This site poses a mixed chemical problem: aromatic side chains lie among charged ones, across helices and loops, so an antibody has to cover greasy surface without stranding polar groups. The target comes from a bacterial ATPase/histidine kinase/DNA gyrase B/HSP90 domain protein. Every structure and outcome here is a computed prediction, with no measured affinity behind it.

Target: MEQLGERIGLSRVQLYRKTKTLCGYSPNELLRATRLKRAASLLASTEKTIAEITYEVGFSSPSYFTKCYKEFFGENPANFLKRKNENTGL

Starting Fv: VH: EVQLVQSGAEVKKPGASVKVSCKASGYSFIDSRISWVRQAPGQRLEWMGYIVPIVDYKKYNEKFTGRVTITRDTSASTAYMELSSLRSEDTAVYYCARDGGTVFEPGTNYLAYWGQGTLVTVSS VL: DIQMTQSPSSLSASVGDRVTITCRASQDISDELNWYQQKPGKAPKLLLYYADNLQSGVPSRFSGSGSGTDYTLTISSLQPEDFATYFCQQSYTAAQTFGGGTKVEIK

In silico complex, binder last:
């Protein structure tokens, strides 16, 4: 937390803008990107369900996870799994 | 204003490699996907892959498996595409393109901003 | 891969004509279909995204329609600057694919 923000309580919007300006990223965006990258690895390397991966990487619901995944990777996780299963014969 | 400026044209021999740069300006570089798309003479556009710079995540078209490498330098706001083991059929114009928004926004998965293109000629 | 089939591959038209270009996907792509214009020696330019949304700065004579597997680009009154090649593109999967293009030529 920034010196004044800790003592006064900056709004989430003010903290977001300040972090983005100084570091080139927001803390919430970096965390979500890290979780999604881990989720993609789990989808590729394990047999876990979308629901299992959702909670394992720290998302609160599979529908929210699927939305964020599609925004980030450009496709639904289900589309990835369909292609993975076709390639491996599963 | 969003701009993507690519490196200049290149002439290569078969078996060589080429690395094309794409310097971005006018937006926060780390938040948006940058895709690489090529177009051989008279052919359709062909997606090669993308990078998501914030976490250095890459996805490639399986057609190019083992030959394409996409990287970035966040301090220079620049993405790179390297294609190795060049063949005559790799002669094409190579484009970088950015999505309509960030990877944290819905409804931005389309190629809104394009670099000027880089002609790579592979000749024996 | 989702295959994208455009028709016609080329057409000849006059200034003022109504031009219609179609694009068919090999499966339902849920309106995740984008349209691009490309002039010789130039990069593609986005015209429409998600089937029917007009990109900022694109003239209103361009419009899109369709759903499922069948999509259409319409130019209501062709202008001299509209002679170009037009491509559709699906973005439903991460491995995006493009149509073969439609070259619109002056009659």
């Amino acid at each position: 937390m920034e010196q004044l923000g800790e003592r006064i309580g900056l709004s989430r919007v003010q903290l977001y803008r300040k972090t983005k300006t100084l570091c080139g990223y927001s803390p919430n965006e970096l965390l979500r990107a890290t979780r999604l990258k881990r989720a993609a690895s789990l989808l590729a390397s394990t047999e876990k369900t979308i629901a299992e991966i959702t909670y394992e990487v720290g998302f609160s619901s599979p529908s929210y996870f699927t939305k964020c995944y599609k925004e980030f990777f450009g496709e639904n996780p289900a589309n990835f799994l369909k292609r993975k299963n076709e390639n491996t014969g599963l | 204003e969003v701009q993507l400026v690519q490196s200049g044209a290149e002439v290569k021999k078969p078996g060589a490699s080429v690395k094309v740069s794409c310097k971005a300006s006018g937006y926060s570089f780390i938040d948006s996907r940058i895709s690489w798309v090529r177009q051989a003479p008279g052919q359709r556009l062909e997606w090669m892959g993308y990078i998501v710079p914030i976490v250095d995540y890459k996805k490639y078209n399986e057609k190019f498996t083992g030959r394409v490498t996409i990287t970035r330098d966040t301090s220079a706001s620049t993405a790179y595409m390297e294609l190795s083991s060049l063949r005559s059929e790799d002669t094409a114009v190579y484009y970088c393109a950015r999505d309509g928004g960030t990877v944290f926004e819905p409804g931005t998965n389309y190629l809104a901003y394009w670099g000027q293109g880089t002609l790579v000629t592979v000749s024996s | 891969d989702i295959q994208m089939t455009q028709s016609p591959s080329s057409l000849s038209a006059s200034v003022g004509d109504r031009v219609t270009i179609t694009c068919r996907a090999s499966q339902d792509i849920s309106d995740e279909l984008n349209w691009y214009q490309q002039k010789p020696g130039k990069a593609p330019k986005l015209l429409l995204y998600y089937a029917d949304n007009l990109q900022s700065g694109v003239p209103s004579r361009f419009s899109g329609s369709g759903s499922g597997t069948d999509y259409t680009l319409t130019i209501s009154s062709l202008q001299p600057e509209d002679f170009a090649t037009y491509f559709c593109q699906q973005s439903y999967t991460a491995a995006q694919t493009f149509g073969g293009g439609t070259k619109v030529e002056i009659k």

H: and L: mark the antibody's heavy and light chains, each numbered sequentially; unprefixed residues belong to the target. The starting Fv is the first lead.

## Candidate 1

The edits are I to L at H:54, which packs against L30, A33 and F72, and E to P at H:105, which grazes E71. Binding is predicted to be much weaker, with no reliable pose. Altered branching or a proline-constrained loop could be responsible.

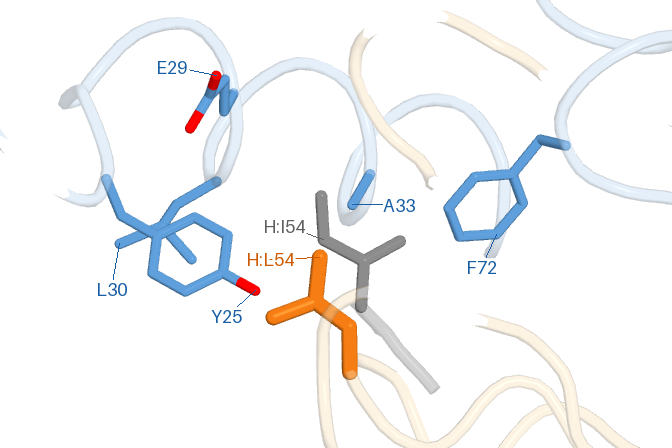
I to L at H:54 near L30, A33 and F72, with the old side chain gray, the new orange and the target blue. These views use one predicted model apiece and draw its polar contacts as dashes; the text goes by what most predictions agree on, which may be fewer bonds.

## Candidate 2

E to D at L:32 shortens K70's salt-bridge partner, while A to H at L:94 enlarges a residue that touches E75 and hydrogen-bonds to it through its backbone. The pair is expected to hurt badly. No convincing complex emerges, perhaps through lost reach or crowding.

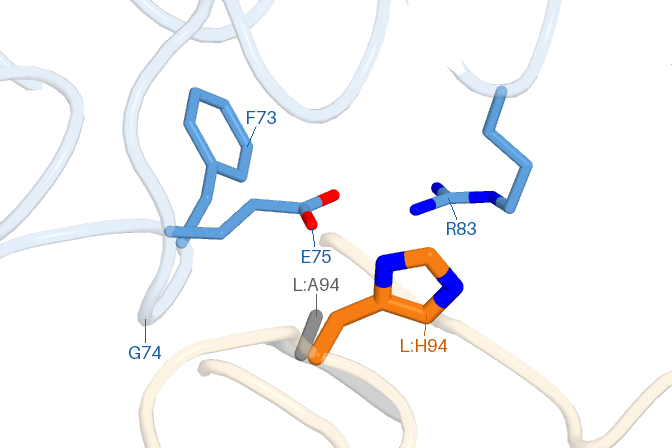
A to H at L:94, near E75 and R83.

## Candidate 3

D to Y at H:31 removes an acid near E29. Y to L at H:50 replaces a tyrosine that contacts F73 and hydrogen-bonds to its backbone. Together they are predicted to impair binding. The replacements only brush E29 and F73, respectively, so losing H:Y50's contacts may outweigh any relief of repulsion.

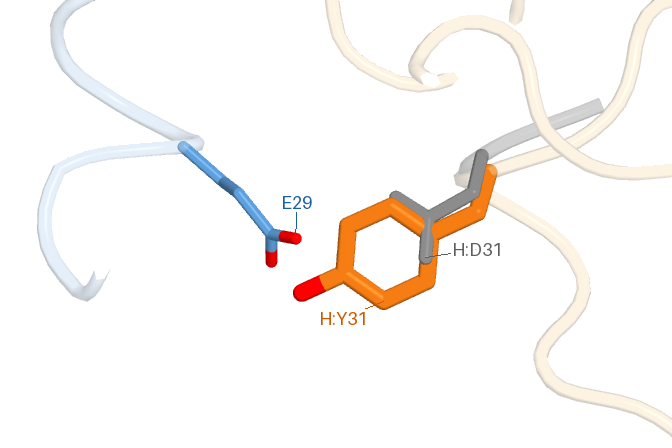
D to Y at H:31, beside E29.

## Candidate 4

F to Q at H:104 replaces a ring lying against E29, A33 and F72, and A to G at L:94 trims the residue touching E75. This candidate is predicted to bind far more weakly. Its placement is uncertain; lost hydrophobic packing and a looser loop are both plausible causes.

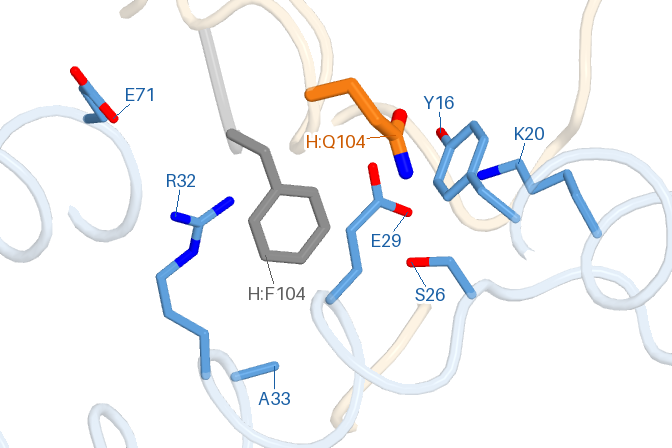
F to Q at H:104, near E29, R32 and A33.

## Candidate 5

The single edit is T to I at L:93, where threonine skims G74 and E75. It is predicted to improve binding and is carried forward. Isoleucine rests against N79, apparently more than compensating for the packing that L:A94 loses with E75.

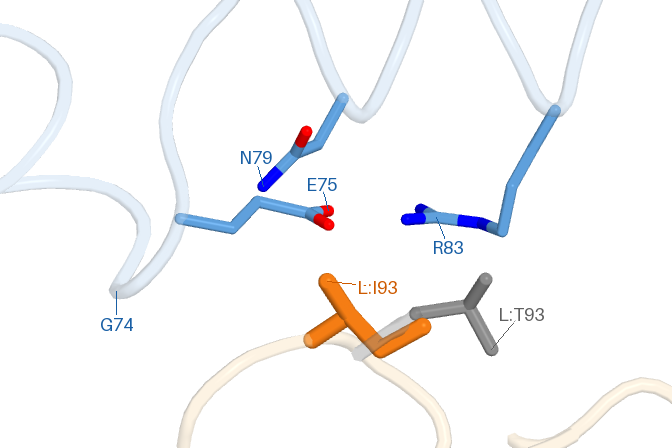
T to I at L:93, near G74, E75 and N79.

## Candidate 6

Y to I at H:57 removes a ring from F73, alongside G to V at H:107, which has no consistent target contact. Expect these to hurt severely. Without a dependable pose, one can only suspect lost aromatic packing or a loop that needs glycine's flexibility.

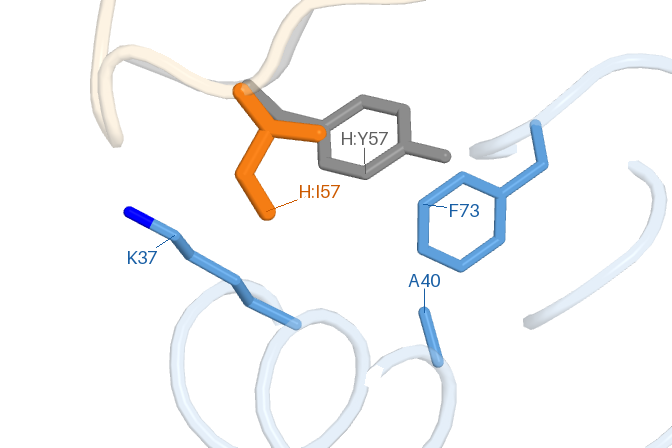
Y to I at H:57, near K37, A40 and F73.

## Candidate 7

Y to R at H:57 changes the same F73 contact, now with Y to G at H:110, which makes no lasting target contact. The combination is predicted to impair binding greatly, and its pose is unresolved. Arginine might repel K37, or H:Y110 might support its own loop.

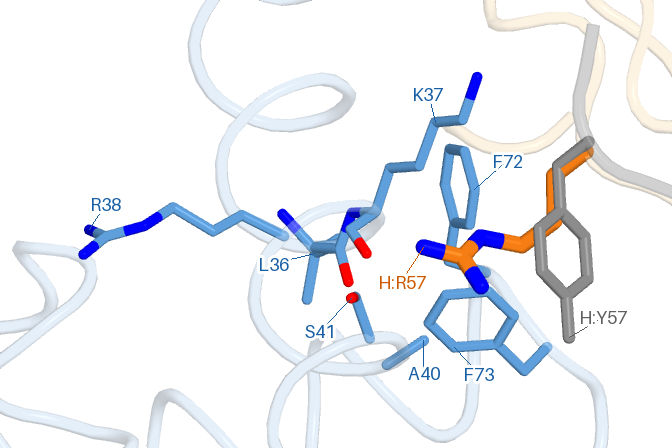
Y to R at H:57, near K37, R38 and F73.

## Candidate 8

V to M at H:55 accompanies F to L at H:104. Both original residues cover A33 and F72; valine also touches and hydrogen-bonds to K37, while phenylalanine meets E29. Much weaker binding is predicted, without a trustworthy pose. Both replacements are hydrophobic, suggesting that shape matters too.

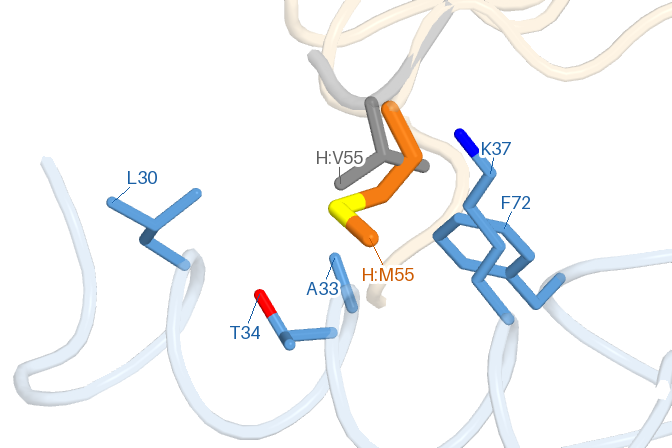
V to M at H:55, near A33, K37 and F72.

## Candidate 9

R to F at H:33 replaces a hydrogen-bond donor to the E71 and F72 backbone. A to G at L:94 alters a residue whose backbone now bonds to R83. These are expected to hurt heavily. No clear pose results; phenylalanine's inability to donate those bonds may contribute.

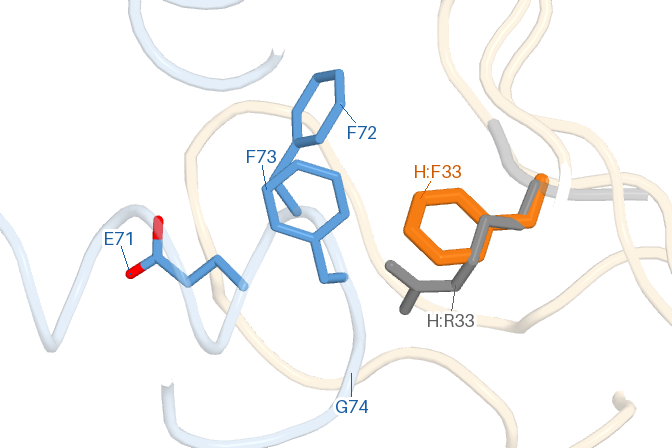
R to F at H:33, near E71 and F72.

## Candidate 10

I to A at L:93 shrinks the side chain against N79, and A to R at L:94 enlarges R83's backbone partner. The Fv is predicted to bind far more weakly and cannot be placed reliably. Lost packing or repulsion from R83 could explain it.

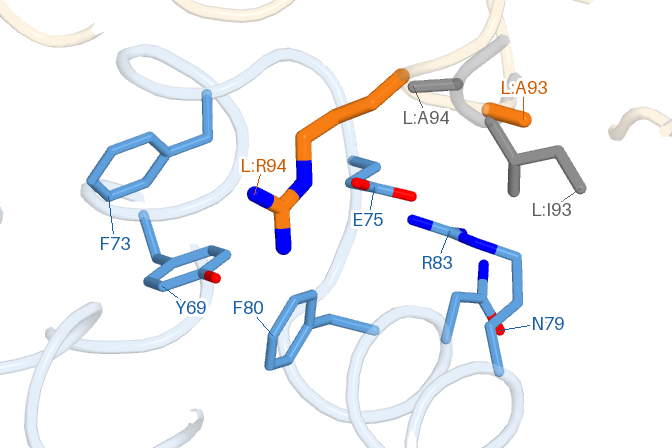
I to A at L:93 and A to R at L:94, near E75, N79 and R83.

## Candidate 11

R to S at H:33 changes only the arginine that bonds to the E71 and F72 backbone. This alone is predicted to impair binding severely, leaving no credible pose. Serine is probably too short to reach those carbonyls. A need for a long donor would also fit candidate 9.

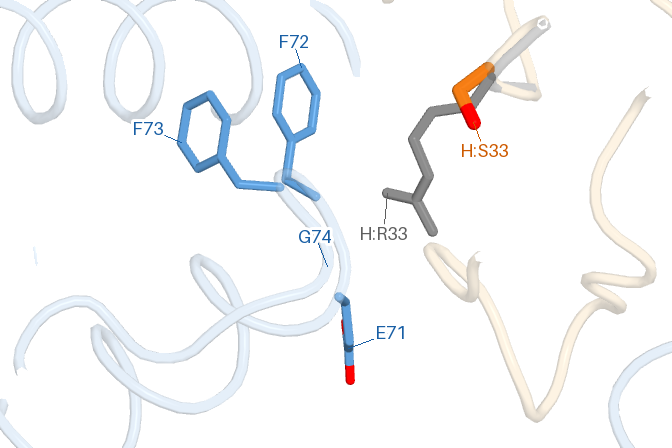
R to S at H:33, near E71 and F72.

## Candidate 12

D to L at H:31 removes the acid beside E29, and Y to W at L:92 enlarges a residue that touches and hydrogen-bonds to N79. This candidate is predicted to bind more tightly and becomes the current lead.

H:L31 lies against G24 and Y25, while L:W92 packs against N79 and bonds to it through its own backbone. Packing also appears between H:S28 and G24, H:I54 and Y25, and H:F104 and R32. Less repulsion and broader coverage probably help, though neither edit can take sole credit.

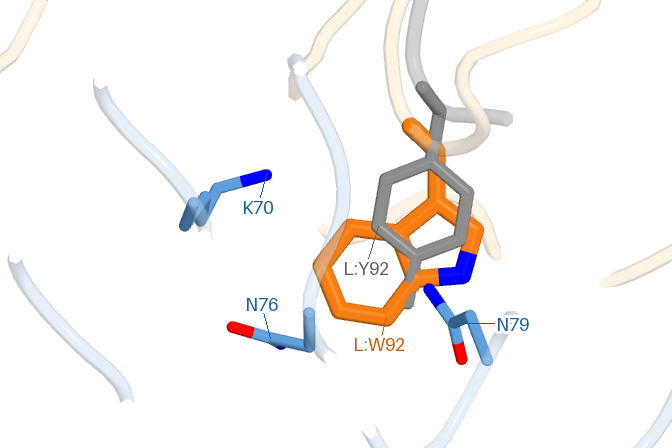
Y to W at L:92, near K70, N76 and N79.

## Candidate 13

Y to S at H:50 removes the ring whose hydroxyl bonds to F73's backbone, and K to M at H:59 removes a positive charge near R83. The pair is expected to hurt. Serine makes no stable contact and methionine only grazes F73. H:R33 gains F73 packing, but H:S28 loses G24 and H:I54 loses L30. As in candidate 3, easing repulsion seemingly cannot repay losing H:Y50.

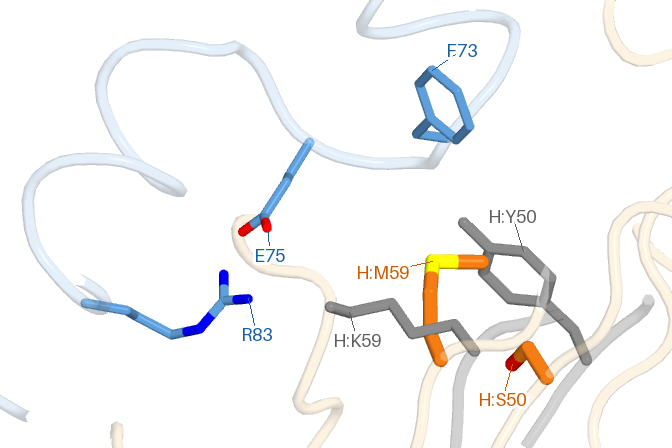
Y to S at H:50 and K to M at H:59, near F73, E75 and R83.

## Candidate 14

V to I at H:52 extends a side chain touching F72, while I to R at L:93 puts a charge at the N79 contact. The edits are predicted to improve binding, and both join the current lead.

H:I52 spans F72 and F73. L:R93 keeps the N79 packing and adds a salt bridge to E86, and L:A94's backbone bonds to R83 again. These gains plausibly outweigh some packing lost at G24, Y25 and E75, although the edits' shares cannot be separated.

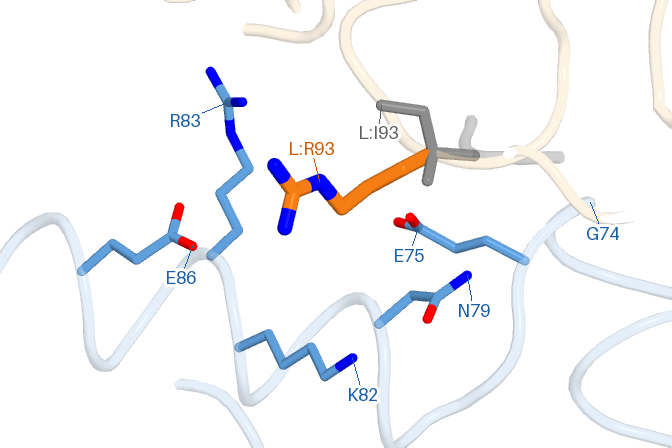
I to R at L:93, near N79, R83 and E86.

## Candidate 15

Y to W at H:57 expands the ring against A40 and F73, and E to S at L:32 removes K70's acidic partner. Binding is predicted to weaken sharply. Tryptophan keeps its contacts and adds K37, but serine holds nothing, and L:W92 and L:R93 each lose an interaction with N79. The light-chain losses seem the likelier cause, without clearing tryptophan.

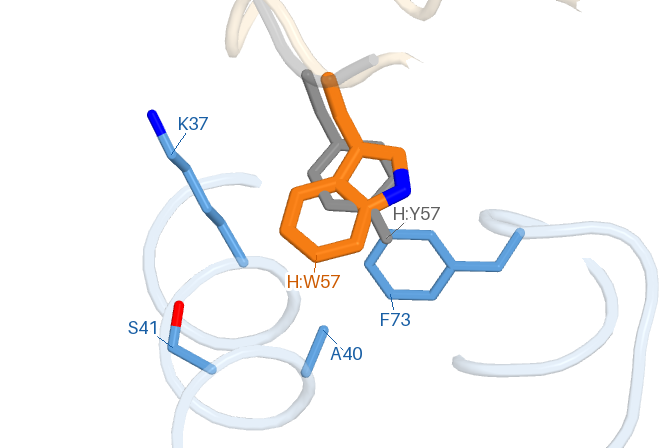
Y to W at H:57, near K37, A40 and F73.

## Candidate 16

V to T at H:55 brings a hydroxyl to the contact with A33, K37 and F72. A to S at L:94 adds another where the backbone bonds to E75 and R83. These are expected to hurt greatly, and no firm pose emerges. Burying either hydroxyl without a partner could be costly.

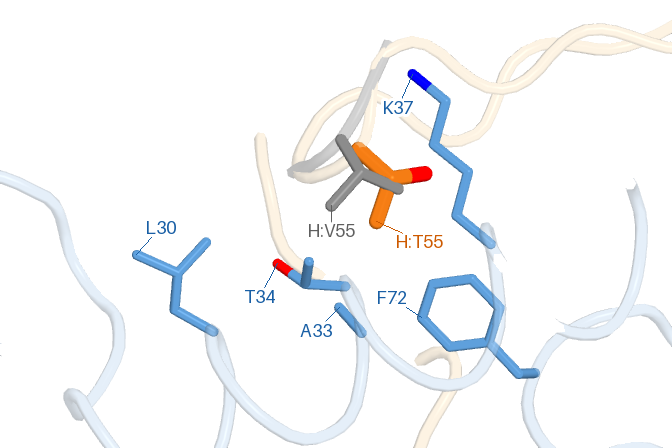
V to T at H:55, near A33, K37 and F72.

## Candidate 17

S to D at L:91 charges a residue in glancing contact with G74. The edit is predicted to impair binding. Aspartate only brushes K70 and G74, and H:N109 loses its hydrogen bond to G74's backbone. The acid may disturb that bond while earning no salt bridge.

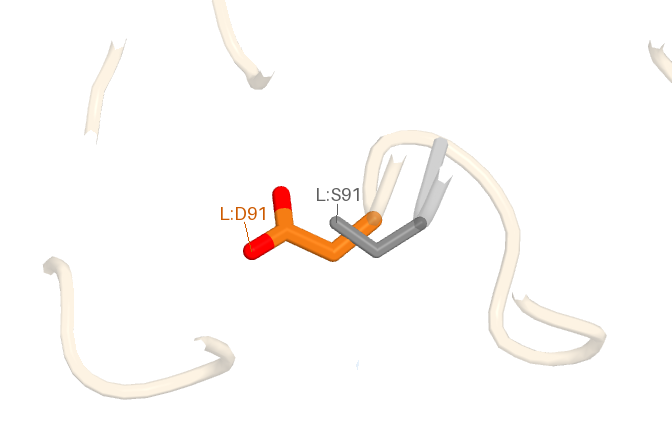
S to D at L:91, with no target residue close enough to draw.

## Candidate 18

N to D at H:109 replaces an amide that touches G74 and hydrogen-bonds to its backbone. This Fv is predicted to bind much more weakly. Aspartate keeps the packing and gains a salt bridge to K70, but loses the hydrogen bond. G74's carbonyl probably needs a donor, which a carboxylate cannot supply.

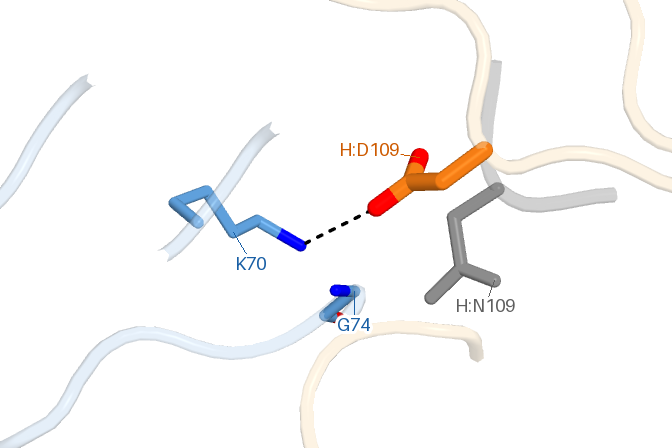
N to D at H:109, near K70 and G74.

## What the predictions favor

Candidate 14 is the best overall and is predicted to bind far more tightly than the start. It carries D to L at H:31, V to I at H:52, Y to W at L:92 and T to R, by way of I, at L:93.

Final Fv: VH: EVQLVQSGAEVKKPGASVKVSCKASGYSFILSRISWVRQAPGQRLEWMGYIIPIVDYKKYNEKFTGRVTITRDTSASTAYMELSSLRSEDTAVYYCARDGGTVFEPGTNYLAYWGQGTLVTVSS VL: DIQMTQSPSSLSASVGDRVTITCRASQDISDELNWYQQKPGKAPKLLLYYADNLQSGVPSRFSGSGSGTDYTLTISSLQPEDFATYFCQQSWRAAQTFGGGTKVEIK

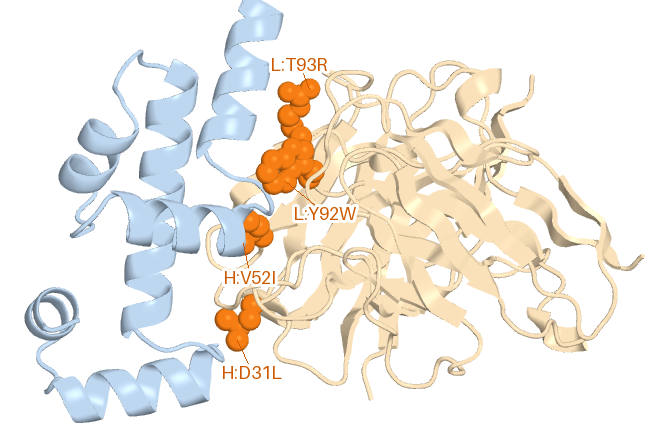
The final complex, with the target pale blue, the binder pale orange and side chains that differ from the start as orange spheres.

The predictions favor closely fitted hydrophobic cover over A33, F72 and F73: branched aliphatic residues at H:52, H:54 and H:55, and aromatics at H:57 and H:104. They also favor donors to the target backbone from E71 to G74, supplied by H:R33, H:Y50 and H:N109. Single edits support the arginine and asparagine directly, while most other preferences rest on paired edits.

Around that core, the favored pattern is glutamate at L:32 for K70, an aromatic at L:92 for N79, a side chain at L:93 long enough to reach N79 and ideally pair with E86, alanine at L:94, and leucine in place of the acid at H:31.

The predictions argue against new acids beside G74, shrinking the aromatics, and assuming that a conservative edit is harmless. Even a new salt bridge may be a poor trade for a well-placed hydrogen bond to this target's backbone.